Scientist: The surface this minibinder covers is a patch of strands, with neighboring loops and helices, on a bacterial PIN domain-containing protein.

The target sequence is: MNFVTDTHALLWWFTDSPKISPKASAIFEKCEKGENVIFVPSIVIAEALSIFDKKRISFNFKKLFKEIRESENFVISALDYPILQKMITLKDIPELHDKIIVSTARYLNLPIITKDETLQNLPNIKTIW

The 63-residue starting binder is: MLRKRKSASERRLNPDRISPATFRQYIEILKQLAAHSGGYYREKLRAIAAHMKGQPDYARFLR

A model of the two together, with the target as the first chain:
């Protein structure tokens, strides 16, 4: 099964954080073994960069981006007109980045890897944590 | 800082582990994305086709 990731899930996986759940960790492990695909909304990449810049963390973002760009297993999902059209119909999602992630997942018809309870409580969207 | 990827990770789909249904869903998503975006998704489709066409029993993924 293929998935969409949110920002924290992606970062916790790539930094080997203990905050990642066993279920989310297993999905990322299967992805690295070539069993499934994880779609990364472009806003997730932008947020990751902003977080590292704000914390002044030295980080080889060029290497990460190259790995994702060349990967069959991790795919960036661009914010394009069809996703923006999905955003128009969303209600009760106050954060812009959450709207984009949810709209991406609905456009692709995929579950979201997320710890965020706001997203977990949304109707008609599948999440896993 | 970053998790080191395991040296055995190939950044590629594994024909022995990915189900035909998961593969077909991925290909349809790439086609959907490619309809509105430039060469990035088309390059992935081309690379995947080149990789997967060489695999035993590839026909199970096309159905």
């Amino acid at each position: 099964m293929n998935f969409v990731t949110d920002t924290h899930a992606l970062l916790w996986w790539f930094t080997d954080s203990p905050k990642i759940s066993p279920k989310a960790s297993a999905i990322f492990e299967k992805c690295e073994k070539g069993e499934n695909v994880i779609f990364v909304p472009s806003i997730v990449i932008a947020e990751a960069l902003s977080i590292f810049d704000k914390k002044r963390i030295s980080f080889n973002f060029k290497k990460l981006f190259k790995e994702i760009r060349e990967s069959e297993n991790f795919v960036i999902s661009a914010l394009d007109y069809p996703i923006l059209q999905k955003m128009i119909t969303l209600k009760d999602i106050p954060e812009l980045h959450d709207k984009i992630i949810v709209s991406t997942a609905r456009y692709l018809n995929l579950p979201i890897i997320t710890k965020d309870e706001t997203l977990q409580n949304l109707p008609n969207i599948k999440t896993i944590w | 800082m970053l998790r080191k990827r395991k040296s055995a990770s190939e950044r590629r789909l594994n024909p022995d582990r990915i189900s035909p249904a998961t593969f077909r869903q991925y290909i349809e998503i790439l086609k959907q994305l490619a309809a509105h975006s430039g060469g990035y998704y088309r390059e992935k489709l081309r690379a995947i086709a080149a990789h997967m066409k060489g695999q035993p029993d590839y026909a199970r993924f096309l159905r």

How do they meet?

Colleague: Two binder helices lie across the target's Val37, Phe39, Val75 and Leu108, while a long binder loop runs past its Glu35 and Glu72. Every structure and binding outcome here is computed by prediction rather than measured.

Scientist: Each variant mutates the parent sequence, the best binder so far. Binder Leu2 touches target Phe59, and binder Ile48 touches target Glu72. Would L2R with I48S leave binding unaffected?

Colleague: Yes, predicted binding is essentially unaffected. Arg2 has no steady partner, and Ser48 hydrogen-bonds to Glu72, so neither original hydrophobic contact seems essential. The parent sequence stays, as it does whenever a variant fails to improve on it.

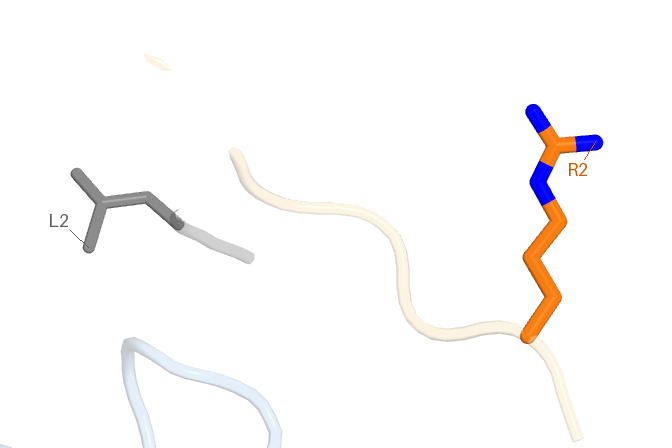
L2R is shown with the old binder overlaid on the new pose, the old side chain gray and the new orange; target residues, blue when drawn, are out of range. The close-ups each come from a single predicted structure, whose polar contacts are dashed; some don't hold up in repeat predictions, and the text doesn't count them.

Scientist: Binder Leu13 bonds through its backbone to target Glu72 and Asn73, and Ile18 rests on target Glu35. Tyr41 touches target Val75 and bonds to the Ile76 and Ala78 backbone. What do L13H, I18Y and Y41D do to affinity?

Colleague: They lower predicted affinity, and no reliable binding arrangement emerges. Losing the tyrosine's ring and hydrogen bonds may matter, but the three effects cannot be separated.

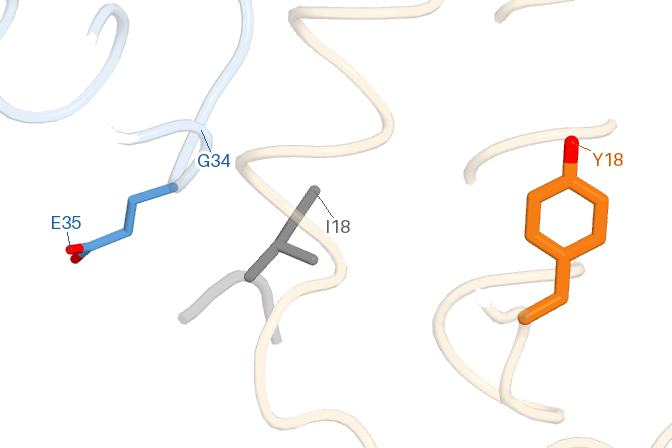
I18Y is overlaid on the parent pose beside target Gly34 and Glu35.

Scientist: Binder Ile29 sits against target Phe39, Leu108 and Leu110. Does binding survive I29L intact?

Colleague: Yes, it is predicted to stay intact. Leucine reaches the same residues, suggesting this hydrophobic patch accepts either shape.

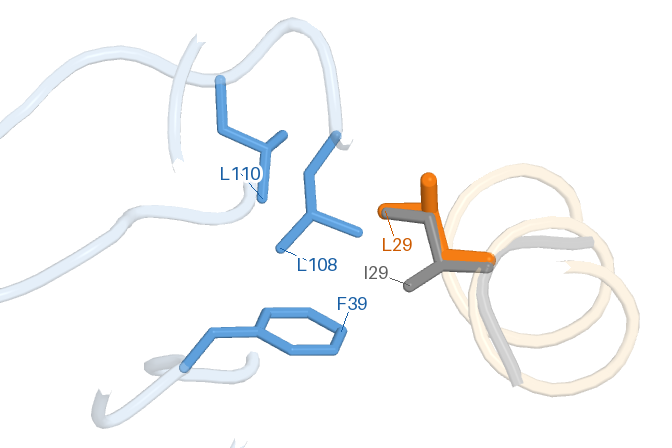
I29L appears with target Phe39, Leu108 and Leu110.

Scientist: Binder Lys6 has no steady partner, while Thr22 contacts target Met1, Asn2 and Asn36. Would K6L with T22D leave binding unaffected?

Colleague: Yes, modelled binding is about the same. Leu6 meets target Phe14, Glu32 and Glu67 without evident benefit. Asp22 loses Asn36 but keeps the hydrogen bonds to Met1 and Asn2.

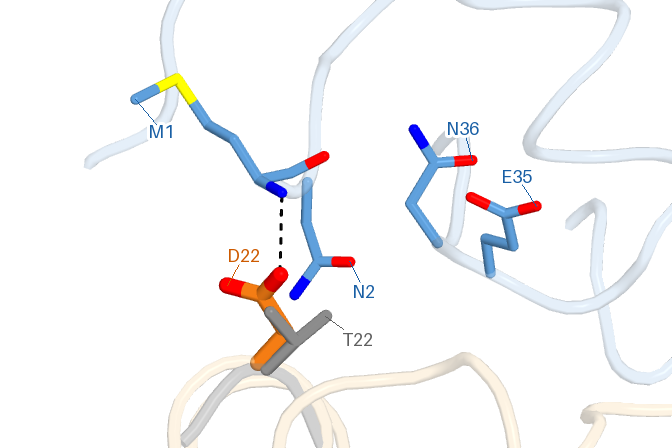
T22D appears with target Met1, Asn2, Glu35 and Asn36.

Scientist: Binder Lys44 bonds to the target backbone at Arg69 and Ser71 and leans on Val75. What does K44F do to affinity?

Colleague: Nothing meaningful; predicted affinity holds steady. The ring lies against target Glu72 and Val75, so packing may compensate for the lost hydrogen bonds.

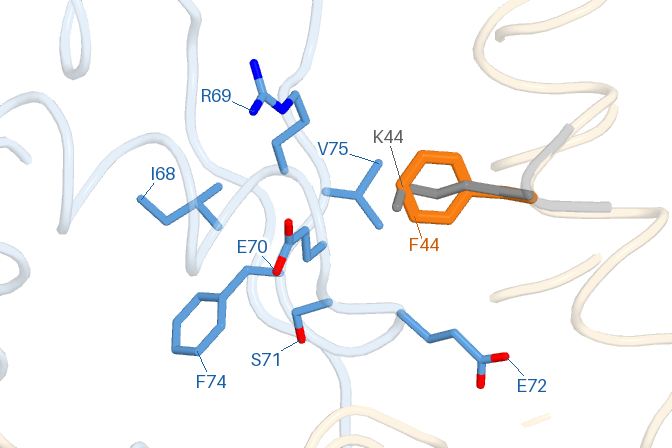
K44F appears with target Arg69, Ser71, Glu72 and Val75.

Scientist: Binder Met1 grazes target Phe14 and Thr15. Binder Tyr26 covers target Val37, Phe39 and Val75 and bonds to the Glu72 backbone. Does binding survive M1T with Y26F?

Colleague: Yes, intact in the prediction. Thr1 remains peripheral, and Phe26 keeps the hydrophobic contacts without the hydrogen bond, so the hydroxyl looks dispensable.

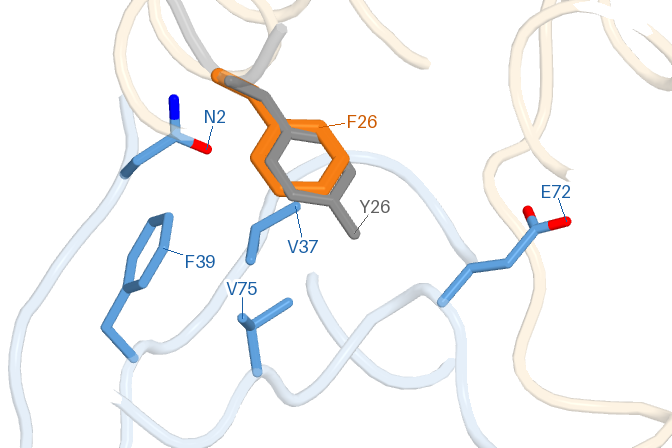
Y26F appears with target Val37, Phe39, Glu72 and Val75.

Scientist: Binder Leu2 touches target Phe59, Ser7 has no steady partner, and Gln32 contacts target Tyr107, bonding to its backbone. Would L2N, S7T and Q32A leave binding unaffected?

Colleague: Yes, computed binding is essentially unchanged. Asn2 makes no lasting contact, while Thr7 and Ala32 only brush target Glu67 and Tyr107, respectively. The glutamine's bond apparently adds little.

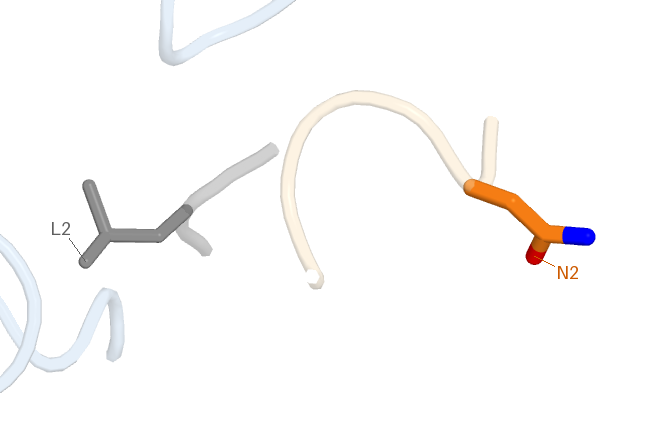
L2N is shown with the old binder overlaid on the new pose and no target residue nearby.

Scientist: Binder Arg17 lies against target Lys33 and forms a salt bridge with target Glu35. What does R17L do to affinity?

Colleague: It raises predicted affinity, and this variant becomes the parent sequence. Leucine still touches both residues, and removing a positive charge beside Lys33 plausibly outweighs losing the salt bridge. Nearby, binder Arg11 gains a salt bridge with target Glu32 and contact with Phe74.

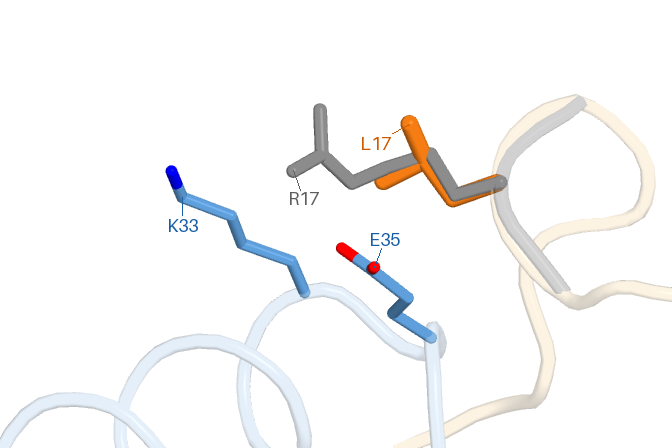
R17L appears with target Lys33 and Glu35.

Scientist: Binder Leu2 now touches target Thr15, and Arg3 grazes target Lys63. Does binding survive L2R with R3A?

Colleague: Yes, it is expected to remain intact. Neither new residue holds onto the target, suggesting this tip contributes little.

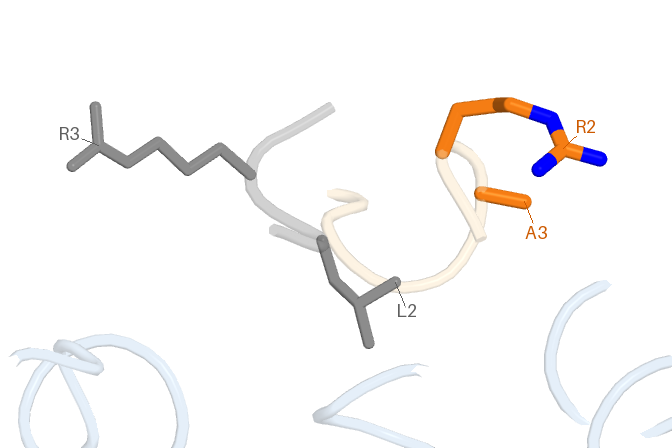
L2R and R3A are shown with the old binder overlaid on the new pose and no target residue nearby.

Scientist: Binder Ala8 touches target Glu67 and Glu70, Leu13's backbone bonds to target Glu72 and Asn73, and Leu33 meets target Leu108. Would A8G, L13D and L33E leave binding unaffected?

Colleague: No, predicted binding drops sharply, and the binder cannot be placed with confidence. Carboxylates near acidic Glu72 and hydrophobic Leu108 could both be costly, and glycine may loosen the loop, but no cause is isolated.

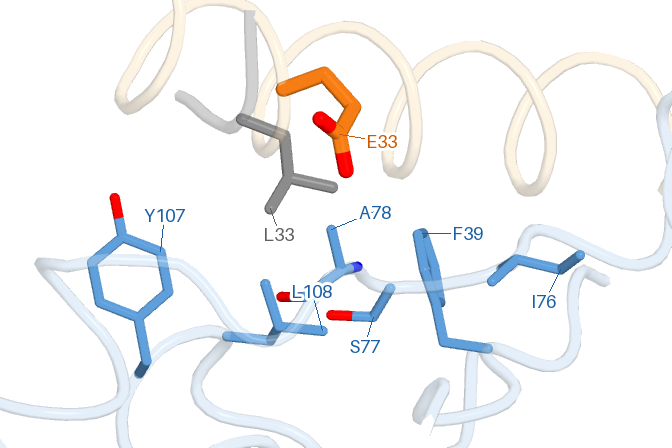
L33E is overlaid on the parent pose near target Phe39, Ser77 and Leu108.

Scientist: Binder Leu2 touches target Thr15, while Lys44 contacts target Val75 and the Ser71 backbone. What do L2M and K44G do to affinity?

Colleague: They lower modelled affinity. Neither new residue keeps a steady contact, and binder Tyr26 loses Val75. Since position 2 tolerates other changes and position 44 accepts phenylalanine, glycine is the likelier cause: it removes packing and can destabilize a helix.

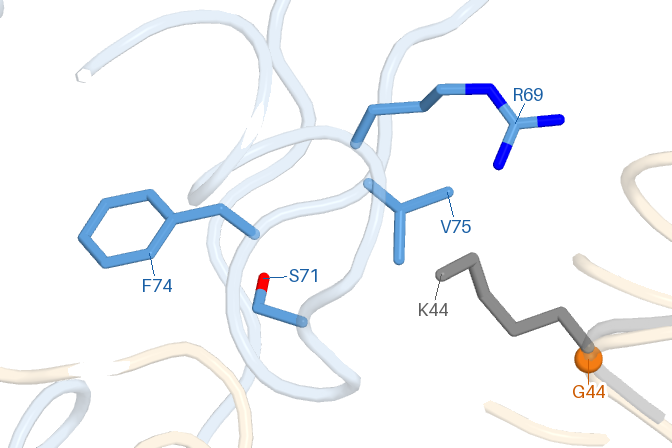
K44G appears with target Arg69, Ser71, Phe74 and Val75.

Scientist: Binder Leu17 rests against target Lys33 and Glu35. Does binding survive L17P intact?

Colleague: No, predicted binding weakens greatly, leaving no dependable arrangement. Unlike arginine or leucine, proline restricts the backbone and lacks an amide hydrogen, so it may distort the loop.

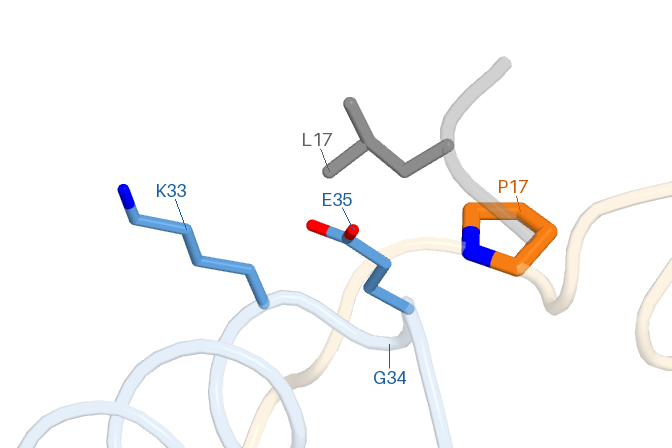
L17P is overlaid on the parent pose beside target Lys33, Gly34 and Glu35.

Scientist: Binder Arg12 forms a salt bridge with target Glu72, Leu13's backbone bonds to target Glu72 and Asn73, and Tyr41 contacts target Val75, Ile76 and Ala78. Would R12Y, L13K and Y41L leave binding unaffected?

Colleague: No, computed binding falls steeply, and the binder's position is uncertain. The replacements cannot make Arg12's salt bridge or Tyr41's hydroxyl bonds, though any of the three could be responsible.

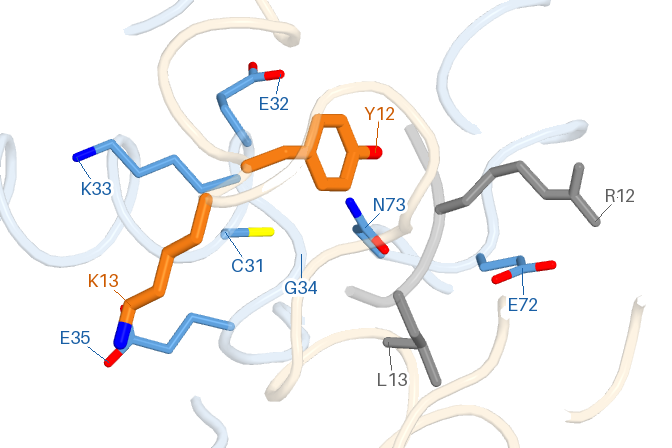
R12Y and L13K are overlaid on the parent pose near target Gly34, Glu72 and Asn73.

Scientist: Binder Leu33 touches target Leu108, and binder Arg42 has no steady partner. What do L33Y and R42Q do to affinity?

Colleague: They raise predicted affinity, and both enter the parent sequence. Tyr33 keeps Leu108 and adds packing and a hydrogen bond with target Ser77, while Gln42 remains unengaged. Tyrosine seems suited to this partly hydrophobic, partly polar spot, although its effect is not isolated.

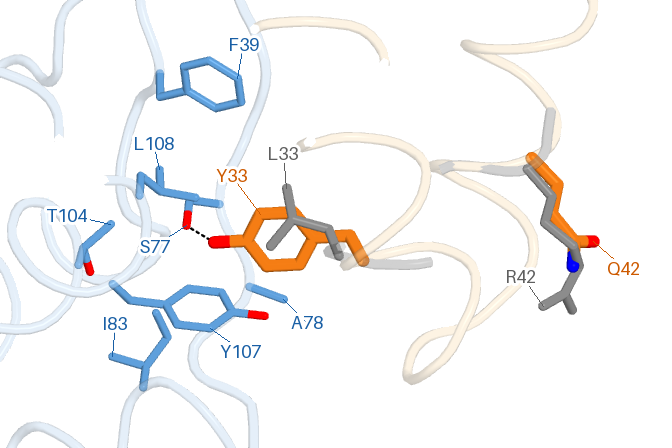
L33Y and R42Q appear with target Phe39, Ser77 and Leu108.

Scientist: Binder Ala8 touches target Glu70, Asn14 lies on target Gly34 with a bond between their backbones, and Ile18 meets target Glu35. Does binding survive A8K, N14L and I18N?

Colleague: No, it weakens greatly in the prediction, with no trustworthy placement. The loop's shape may be disturbed, but there are no reliable new contacts to explain the loss.

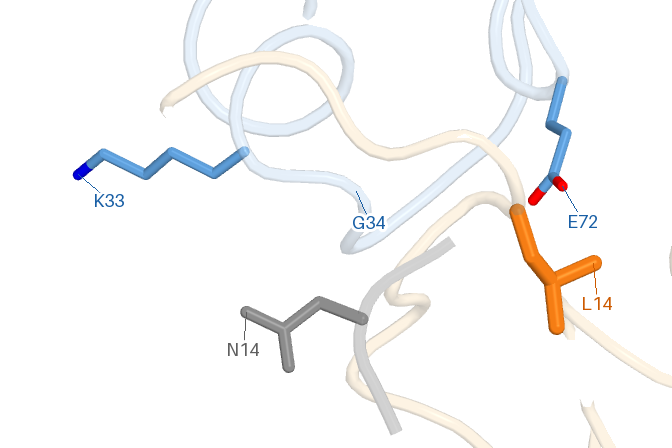
N14L is overlaid on the parent pose near target Lys33, Gly34 and Glu72.

Scientist: Binder Gln32 now grazes target Tyr107, His36 brushes target Asp80 and Pro82, and Ser37 hydrogen-bonds to Asp80. Would Q32E, H36R and S37H leave binding unaffected?

Colleague: No, predicted binding rises greatly, and all three join the parent sequence. Binder Glu32 and Arg36 hydrogen-bond to Tyr107, and Arg36 forms a salt bridge with Asp80. His37 keeps the Asp80 bond while pressing against it and target Ala78. Together they seem to turn glancing contacts into a complementary polar network.

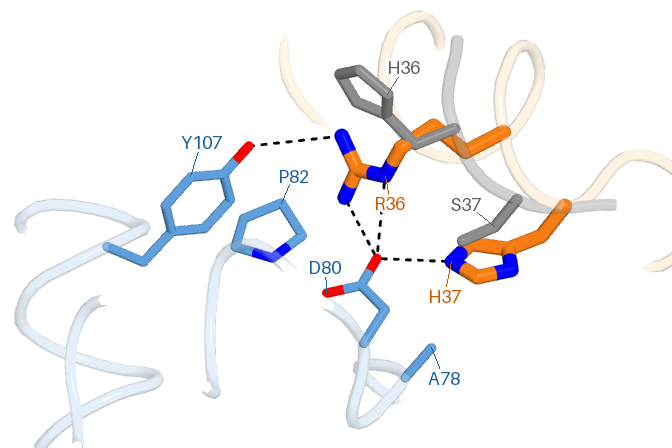
H36R and S37H appear with target Ala78, Asp80, Pro82 and Tyr107.

Scientist: Binder Arg12, Leu13 and Ile48 all contact target Glu72, and the first two bond through their backbones to target Asn73. What do R12K, L13K and I48L do to affinity?

Colleague: They lower expected affinity sharply, and no convincing complex emerges. Every variant replacing Leu13 loses ground, so it may shape the loop, but it never changes alone, and its backbone bonds don't explain a side-chain preference.

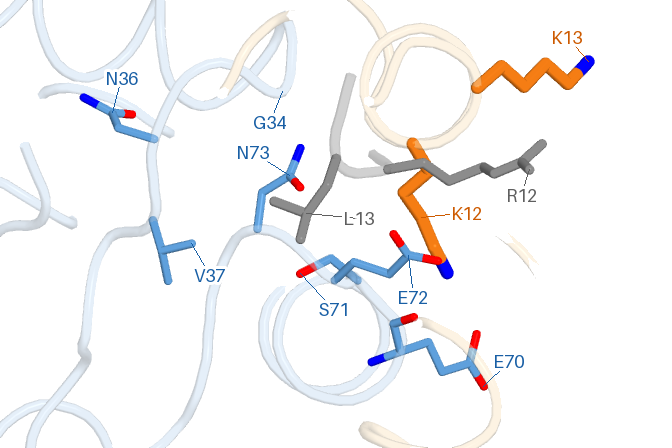
R12K and L13K are overlaid on the parent pose near target Ser71, Glu72 and Asn73.

Scientist: Binder Arg11 forms salt bridges with target Glu32 and Glu67 and touches Ser71 and Phe74. Binder Arg12 and Ile18 rest on target Glu72 and Glu35, respectively. Does binding survive R11H, R12Q and I18Q?

Colleague: No, modelled binding weakens greatly. His11 keeps Ser71 and a backbone bond to Glu72 but loses Phe74 and both salt bridges. The glutamines retain the earlier contacts, and Gln18 adds a bond to the target's Gly34 backbone. That points toward losing Arg11 as the cause, without proving it.

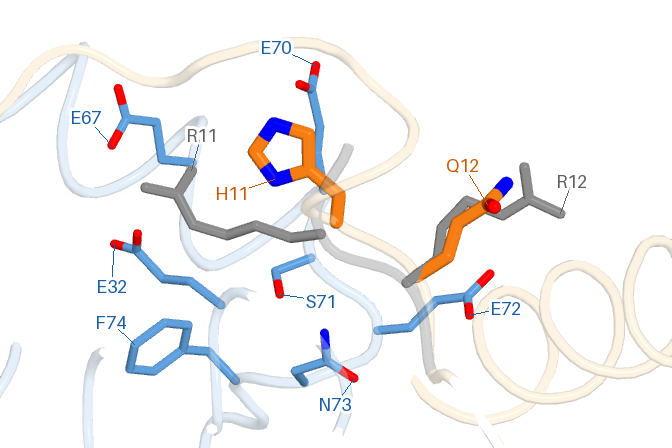
R11H and R12Q appear with target Glu32, Glu67, Glu72 and Phe74.

Scientist: Which design is best overall?

Colleague: The one carrying R17L, Q32E, L33Y, H36R, S37H and R42Q. It is predicted to bind far better than the start, with a confidently modelled interface.

Its sequence is: MLRKRKSASERRLNPDLISPATFRQYIEILKEYAARHGGYYQEKLRAIAAHMKGQPDYARFLR

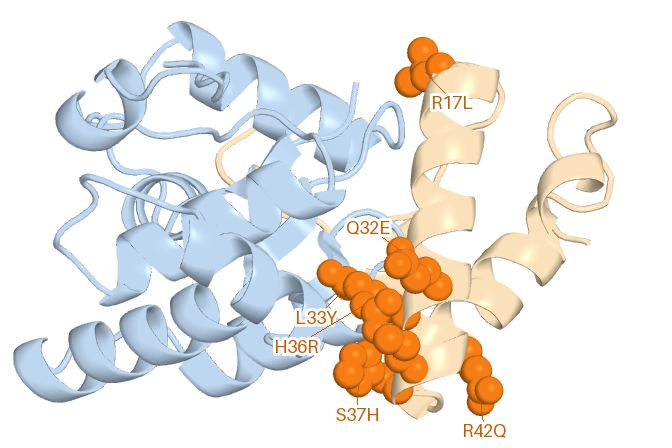
The final complex shows the target in pale blue and the binder in pale orange, with side chains that differ from the start as orange spheres.

Scientist: What does this target want from a binder?

Colleague: The predictions favor a hydrophobic center with polar edges. On the binder, that means an aromatic ring at 26 and isoleucine or leucine at 29 over the target's Phe39 patch, plus lysine or phenylalanine at 44 against target Val75. Binder Tyr40 and Tyr41 bond to the target backbone, though Tyr40 is untested.

At the edges, they favor leucine at 17 beside target Lys33. From grouped mutations, they also favor binder Arg11 reaching the target's glutamates, Tyr33 against target Ser77, and binder Glu32, Arg36 and His37 around target Asp80 and Tyr107. The binder's first few residues seem to matter little.

They disfavor proline at 17 and probably glycine at 44. Replacing binder Arg12, Leu13, Asn14, Ile18 or Tyr41, or putting an acid at 33, also looks risky, although those changes appear only in combination.